# Fitting a Minibinder to a Ketosteroid Isomerase-Related Protein

How do you grip a small greasy patch surrounded by long, flexible, positively charged side chains? That is the problem posed by our site on a ketosteroid isomerase-related protein from Bradyrhizobium, where leucines and valines lie among lysines and arginines.

Here is the target: MPSHVDLAKLFLNILGSGNLSSLKDIFSEDIRIEYPGLRAVTGSGKVVLLLKRIFSQFETLRFEALDFIQDGEKLCVTWKNDGRLKTGDAFRNEGATVLHIKNGAIDYVSDYFKYDRKDTQP

And here is our starting binder, 90 residues long: NNKIMILLELVVYTVLLEAIYQNEPIENMSGFNSPEAKELVKELKKEIKKKGISKEEAREIFVKLFLENAKELGLKGVTKKVAERFAKQI

Co-folded model of the target and the binder:
């Protein structure tokens, strides 16, 4: 079974890959996401749809996982990312993602960002 | 055309998310009602006119994407007629 750290790395890699439908393979059916500024969404298909809407703005995007802080079912991964918007502009952010992992599946995601939207384009 | 394809995908995702957030069956929605959806459709129309592709081609692609994504979500009762009702507004 993949470790909690392995699942967190895979999650971030999939977000940067452009193949977000594969997230269903690591999500529980009743996964809930809390994304900054949006109401919570529950259900693997709905969460994948939301993430597709959010990440479709990127031509390229790469995450680098930094720190992992684990306590039982909960894992916080800190990260930085960089990429290029489909507009051609450079993009970067840093943040933390809190995951709950049960039985080899992610059943909760909450994102926290270091930079506001206006500060993500260097 | 890459930009038109991106806009068509975004319009589809936005409408389906609107239905999710409103807890409203797709077949009961009249069209693109959120400010976000209206802005995307406005930009899409501008790009279609600029690039010279037919509205009919864009609408056919929309219907395909709409039905594919609705099926992936497990939405029942989403027919070609429903998808075409939205497509007519593009």
């Amino acid at each position: 079974m993949p470790s909690h750290v392995d699942l967190a790395k895979l999650f971030l890699n999939i977000l940067g890959s452009g193949n977000l439908s594969s997230l269903k393979d690591i999500f529980s059916e009743d996964i809930r996401i809390e994304y900054p500024g949006l109401r919570a969404v529950t259900g693997s298909g709905k969460v994948v749809l939301l993430l597709k809407r959010i990440f479709s703005q990127f031509e390229t995007l790469r995450f680098e996982a930094l720190d992992f802080i684990q306590d039982g079912e909960k894992l916080c991964v800190t990260w930085k990312n960089d990429g290029r918007l489909k507009t051609g502009d450079a993009f970067r952010n840093e943040g933390a993602t809190v995951l709950h992992i049960k039985n080899g599946a992610i059943d909760y995601v909450s994102d926290y960002f270091k930079y506001d939207r206006k500060d993500t384009q260097p | 055309n890459n930009k038109i394809m991106i806009l068509l995908e975004l319009v589809v995702y936005t409408v389906l998310l609107e239905a999710i957030y409103q807890n409203e069956p797709i077949e009961n929605m009249s069209g693109f009602n959120s400010p976000e959806a209206k802005e995307l459709v406005k930009e899409l129309k501008k790009e279609i006119k600029k690039k010279g592709i037919s509205k009919e081609e864009a609408r056919e692609i929309f219907v395909k994407l709409f039905l594919e994504n609705a099926k992936e979500l497990g939405l029942k009762g989403v027919t070609k007629k429903v998808a075409e009702r939205f497509a007519k507004q593009i």

Every structure is computed, and so is every verdict on whether a mutation strengthens, weakens or preserves binding; nothing is measured. Mutations are always in the binder, and each mutant is built on, and compared with, the best design so far.

## Helix 1 and its neighbours

We begin in helix 1, with aspartate in place of Thr14 and valine in place of Ile20. For this mutant, binding is predicted to improve. A hydrogen bond from Thr14 to the target's Arg53 becomes a salt bridge, while valine still rests against the target's Lys46. The new charge pair plausibly helps, although the mutations come together and the binder's Glu72 loses its salt bridge to target Lys52. We keep both.

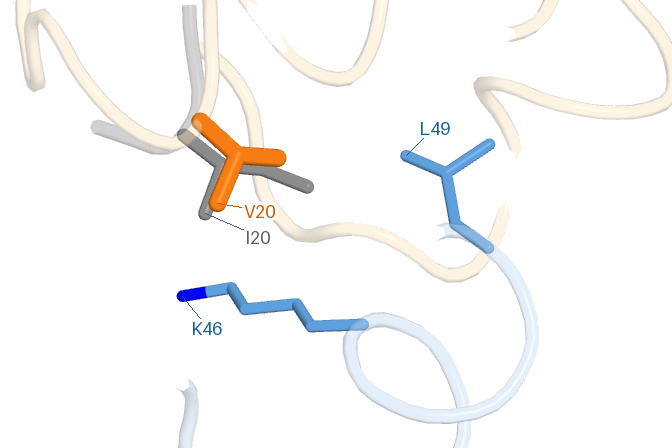
Valine (orange) in place of Ile20 (gray), with the target's Lys46 and Leu49 in blue. Each close-up shows one of several predicted models, with close polar atoms joined by dashes; some don't hold up in repeat predictions, and the text doesn't count them.

Next, put tyrosines in place of Leu16 and Leu17. Against the best design so far, this mutant loses heavily on predicted affinity. Both leucines touch the target's Leu49, and Leu17 also reaches its Leu50 and Arg53. The mutant cannot be placed reliably, so crowding by the larger, more polar rings is only an inference.

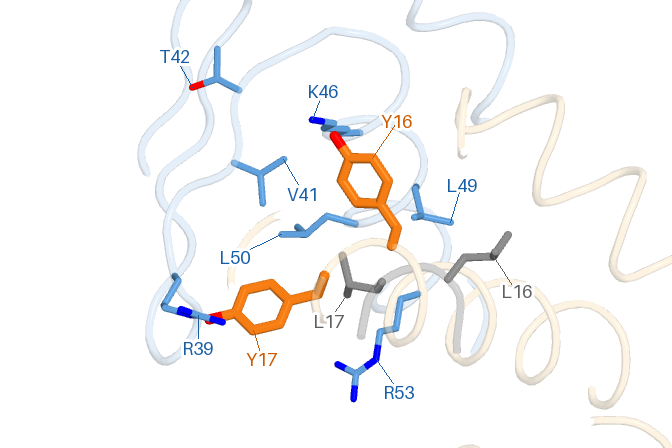
Tyrosines in place of Leu16 and Leu17, overlaid on the earlier pose near target Leu49, Leu50 and Arg53.

Now take serine in place of Asn2 and glutamate in place of Asp14. The modelled interaction suffers. Position 2, in a loop, makes no lasting contact either way, and glutamate still pairs with the target's Arg53. The binder's Glu72 rearranges its partners, but these contacts don't clearly explain the loss.

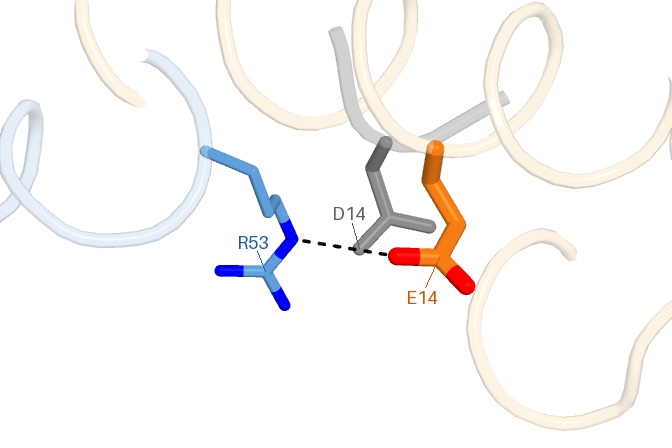
Glutamate in place of Asp14, beside the target's Arg53.

With isoleucine in place of Leu17 and glutamine in place of Leu73, binding is expected to deteriorate sharply. Isoleucine keeps the target's Leu49 and Leu50 but loses its Arg53. On helix 3, glutamine keeps the target's Gly45 and Leu49 but loses its Lys46. Altered branching could be responsible, or an amide lying against a greasy surface.

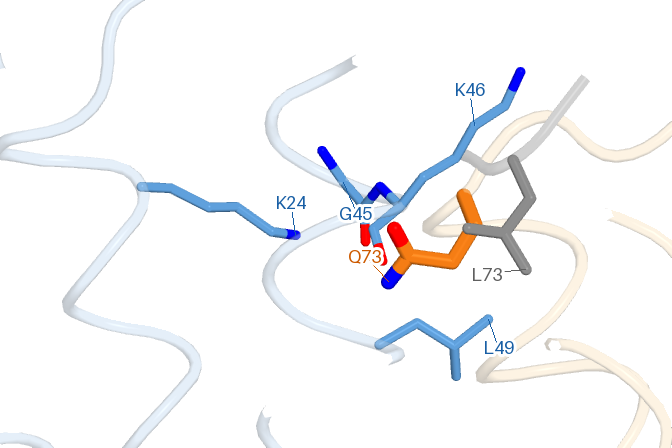
Glutamine in place of Leu73, near target Gly45, Lys46 and Leu49.

## Helix 2 and the target's loops

On helix 2, we try glutamate in place of Leu40. This mutant wins on predicted affinity. The leucine has no regular partner on the target, whereas glutamate forms a salt bridge with its Arg53, which the binder's Asp14 now also packs against. Arginine can share its charged group between carboxylates, which probably explains the gain from this lone mutation. We carry Glu40 forward.

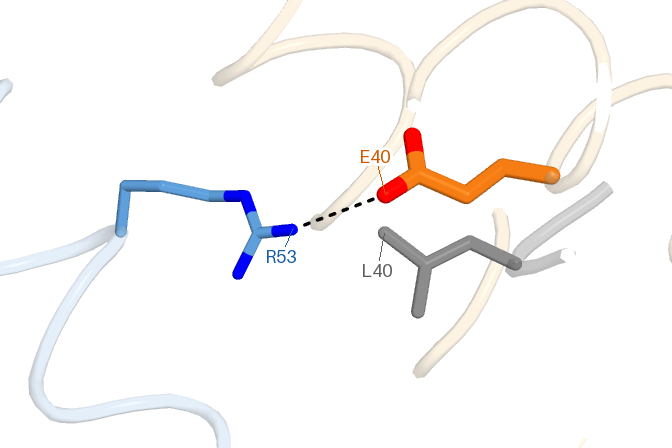
Glutamate in place of Leu40, with the target's Arg53.

What about aspartate in place of Tyr21, on helix 1? The computed interaction suffers badly. Tyrosine hydrogen-bonds to the backbone of the target's Arg39 and lies against that residue and nearby Val41. With aspartate, no dependable pose emerges, suggesting that a short acid cannot stand in for the ring.

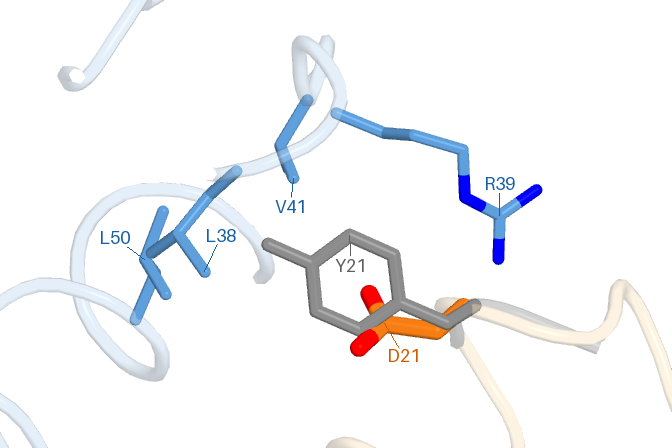
Aspartate in place of Tyr21, superimposed on the earlier pose by target Arg39 and Val41.

For valine in place of Ile6 and alanine in place of Leu16, predicted binding deteriorates steeply. The smaller side chains still touch the target's Lys86 and Leu49, respectively. Elsewhere, the binder's Tyr21 loses a backbone hydrogen bond to target Arg39, and its Asn69 loses a hydrogen bond to target Lys52. Perhaps trimming the side chains changes how the helix sits.

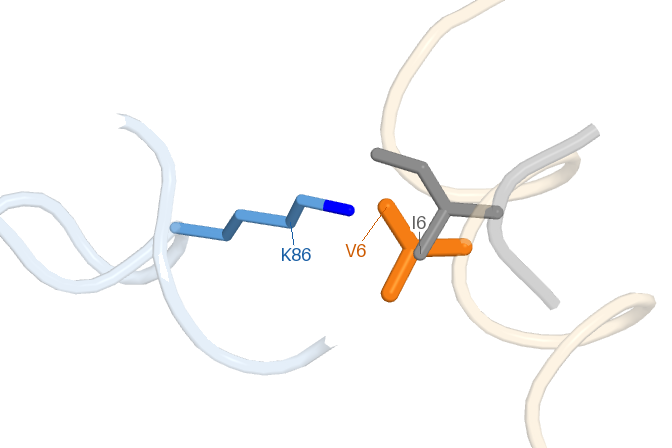
Valine in place of Ile6, next to the target's Lys86.

## Around the target's Lys52 and Arg53

Consider lysine in place of Glu40, with glutamine in place of Glu72 on helix 3. This mutant loses on computed affinity by a wide margin. Lysine only grazes the target's Arg53, which presumably repels it. Glutamine reduces the salt bridge with target Lys52 to a hydrogen bond and lets go of target Ser21. We cannot divide the cost between them.

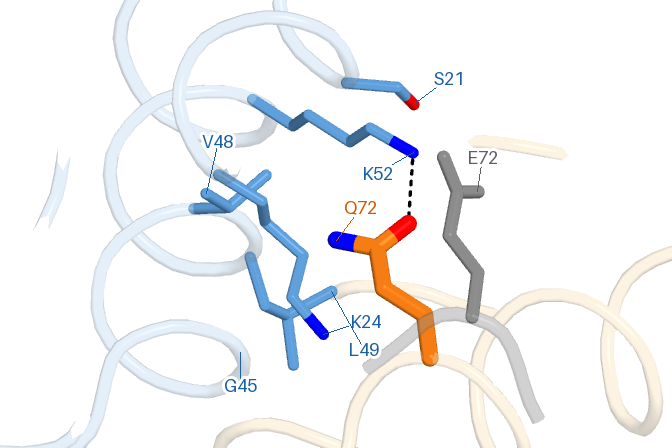
Glutamine in place of Glu72, among target Ser21, Lys24 and Lys52.

With serine in place of Asp14 and leucine in place of Asn69, the predicted interaction suffers. The salt bridge from position 14 to target Arg53 becomes a hydrogen bond, and the hydrogen bond from position 69 to target Lys52 becomes simple packing. Either change may leave a positive charge less well satisfied.

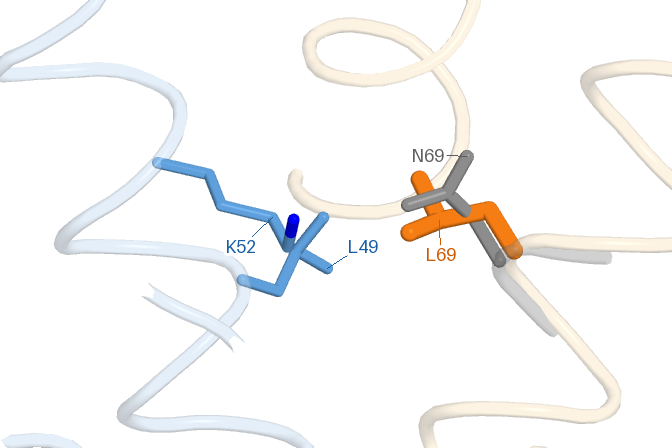
Leucine in place of Asn69, beside target Leu49 and Lys52.

Then comes glycine in place of Leu17 and proline in place of Glu72. Modelled binding deteriorates severely, and the pose is uncertain. We have removed a side chain that covers the target's leucines and an acid that pairs with its Lys52. Both replacements also tend to destabilize helices, so the fold itself may be affected.

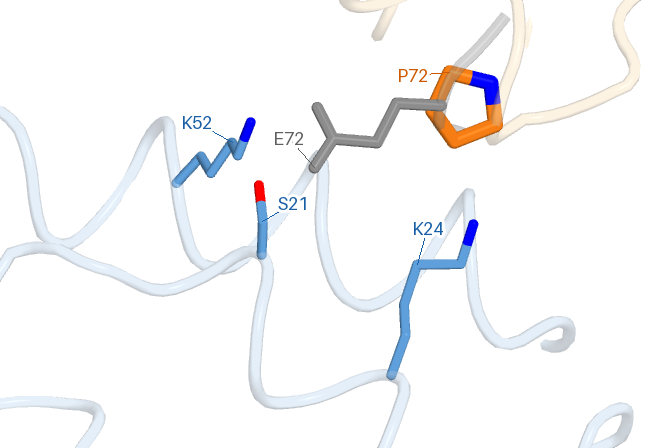
Proline in place of Glu72, laid over the earlier pose with target Ser21, Lys24 and Lys52.

Take tyrosines in place of Leu10 and Leu75. This mutant roughly ties on predicted affinity. On helix 1, Tyr10 keeps contact with the target's Arg53 and adds its Ser56, while loop position 75 gives up a faint touch on target Lys46. The rings appear tolerated together, but we keep the leucines.

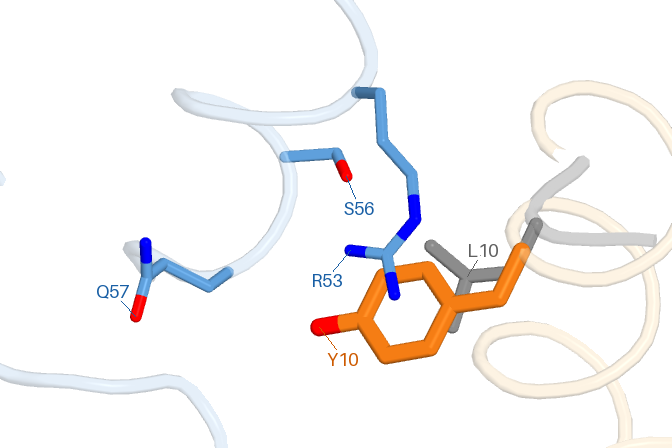
Tyrosine in place of Leu10, near target Arg53, Ser56 and Gln57.

Now put arginines in place of Leu16 and Glu36. The modelled interaction suffers greatly, with no trustworthy pose. Beforehand, Leu16 rests on target Leu49, and Glu36, on helix 2, just brushes target Arg53. Adding positive charge opposite a positive surface is a likely cause.

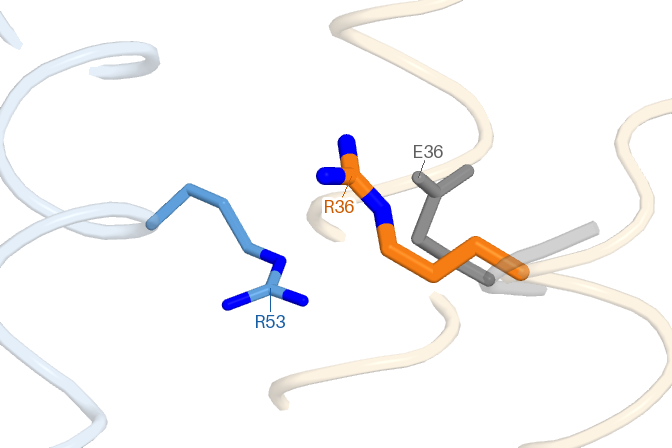
Arginine in place of Glu36, set onto the earlier pose beside target Arg53.

## The target's hydrophobic patch and its rim

For aspartate in place of Asn23 and histidine in place of Leu73, binding is predicted to improve. Loop position 23 makes no consistent contact before or after. Histidine preserves leucine's packing on the target's Gly45, Val48 and Leu49, and adds hydrogen bonds to the Gly45 backbone and to target Lys52, which loses its bond to the binder's Asn69. A ring that both packs and hydrogen-bonds seems well suited here, though aspartate's charge may also contribute. Both mutations stay.

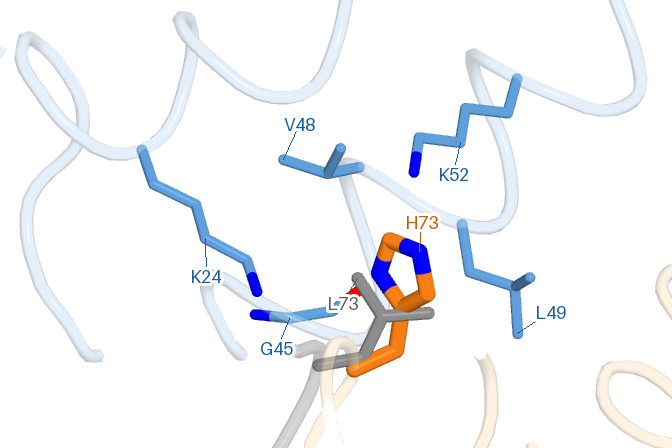
Histidine in place of Leu73, with target Gly45, Val48, Leu49 and Lys52.

We return to aspartate in place of Tyr21, now with valine in place of Ala83. This mutant loses substantially on expected affinity. Position 83, on helix 4, stays clear of regular contact. Aspartate does form a salt bridge with target Arg39, but tyrosine's packing and backbone bonds are gone. Given the earlier single mutant, a charge pair looks like poor compensation.

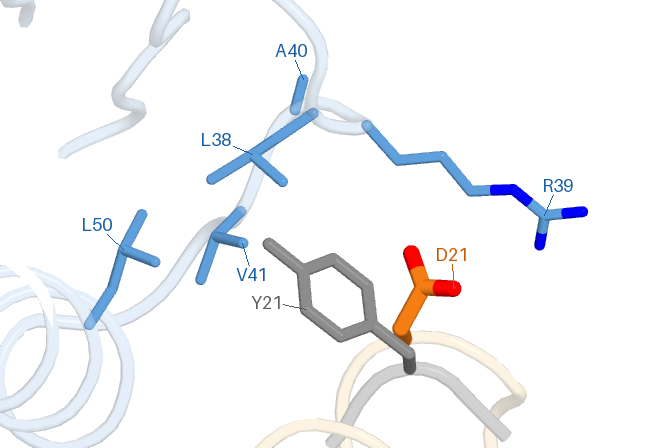
Aspartate in place of Tyr21, near target Leu38, Arg39 and Val41.

With phenylalanine in place of Leu17 and valine in place of Tyr21, the computed interaction suffers markedly. Phenylalanine loses the target's Leu49, and valine touches the target's Leu38 instead of its Arg39 and Val41. The binder's Leu10 and Tyr13 also lose contacts, which suggests that helix 1 shifts.

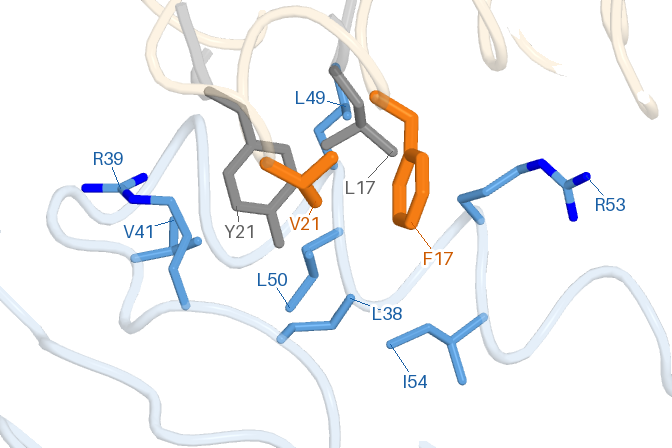
Phenylalanine in place of Leu17 and valine in place of Tyr21, among target Leu38, Arg39, Val41, Leu49, Leu50 and Arg53.

For phenylalanine in place of Glu40, predicted binding deteriorates. The ring lies against the target's Arg53, but the salt bridge disappears. Aromatic rings can partner arginine well, yet at this position a negative charge appears to be worth more.

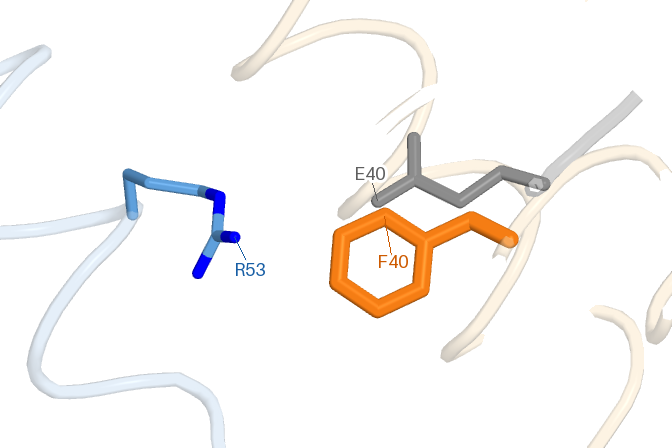
Phenylalanine in place of Glu40, beside the target's Arg53.

## The whole interface

Our best design overall carries Asp14, Val20, Asp23, Glu40 and His73. It is predicted to bind far better than the starting design, through a confidently modelled interface.

Here is its sequence: NNKIMILLELVVYDVLLEAVYQDEPIENMSGFNSPEAKEEVKELKKEIKKKGISKEEAREIFVKLFLENAKEHGLKGVTKKVAERFAKQI

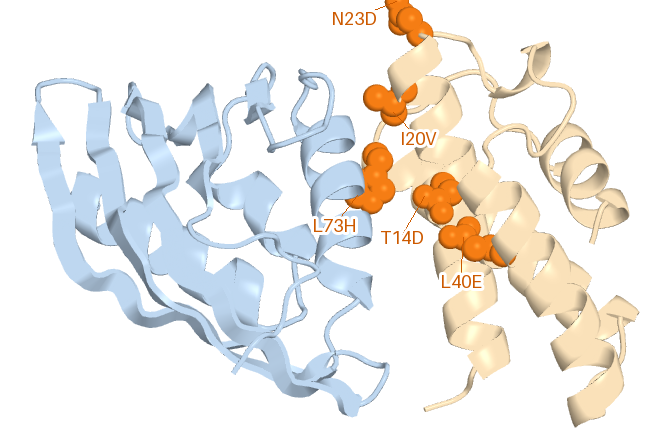
The final complex, with the target pale blue, the binder pale orange and side chains that differ from the start as orange spheres.

So what does this target want? The predictions favor a snug core along helix 1, with the binder's Tyr13 and Leu17 against the target's leucines and Tyr21 holding the loop at target Arg39. Around that core they favor well-placed acids: Asp14 and Glu40 for target Arg53, and Glu72 for target Lys52. At binder position 73, they favor a histidine that packs and hydrogen-bonds, at least alongside Asp23.

They argue against replacing the binder's Tyr21 and, on the evidence of paired mutations, against reshaping Leu16 or Leu17, adding positive charge, or putting helix breakers into the interface. Negative charge seems most useful where it reaches a basic partner without sacrificing good packing.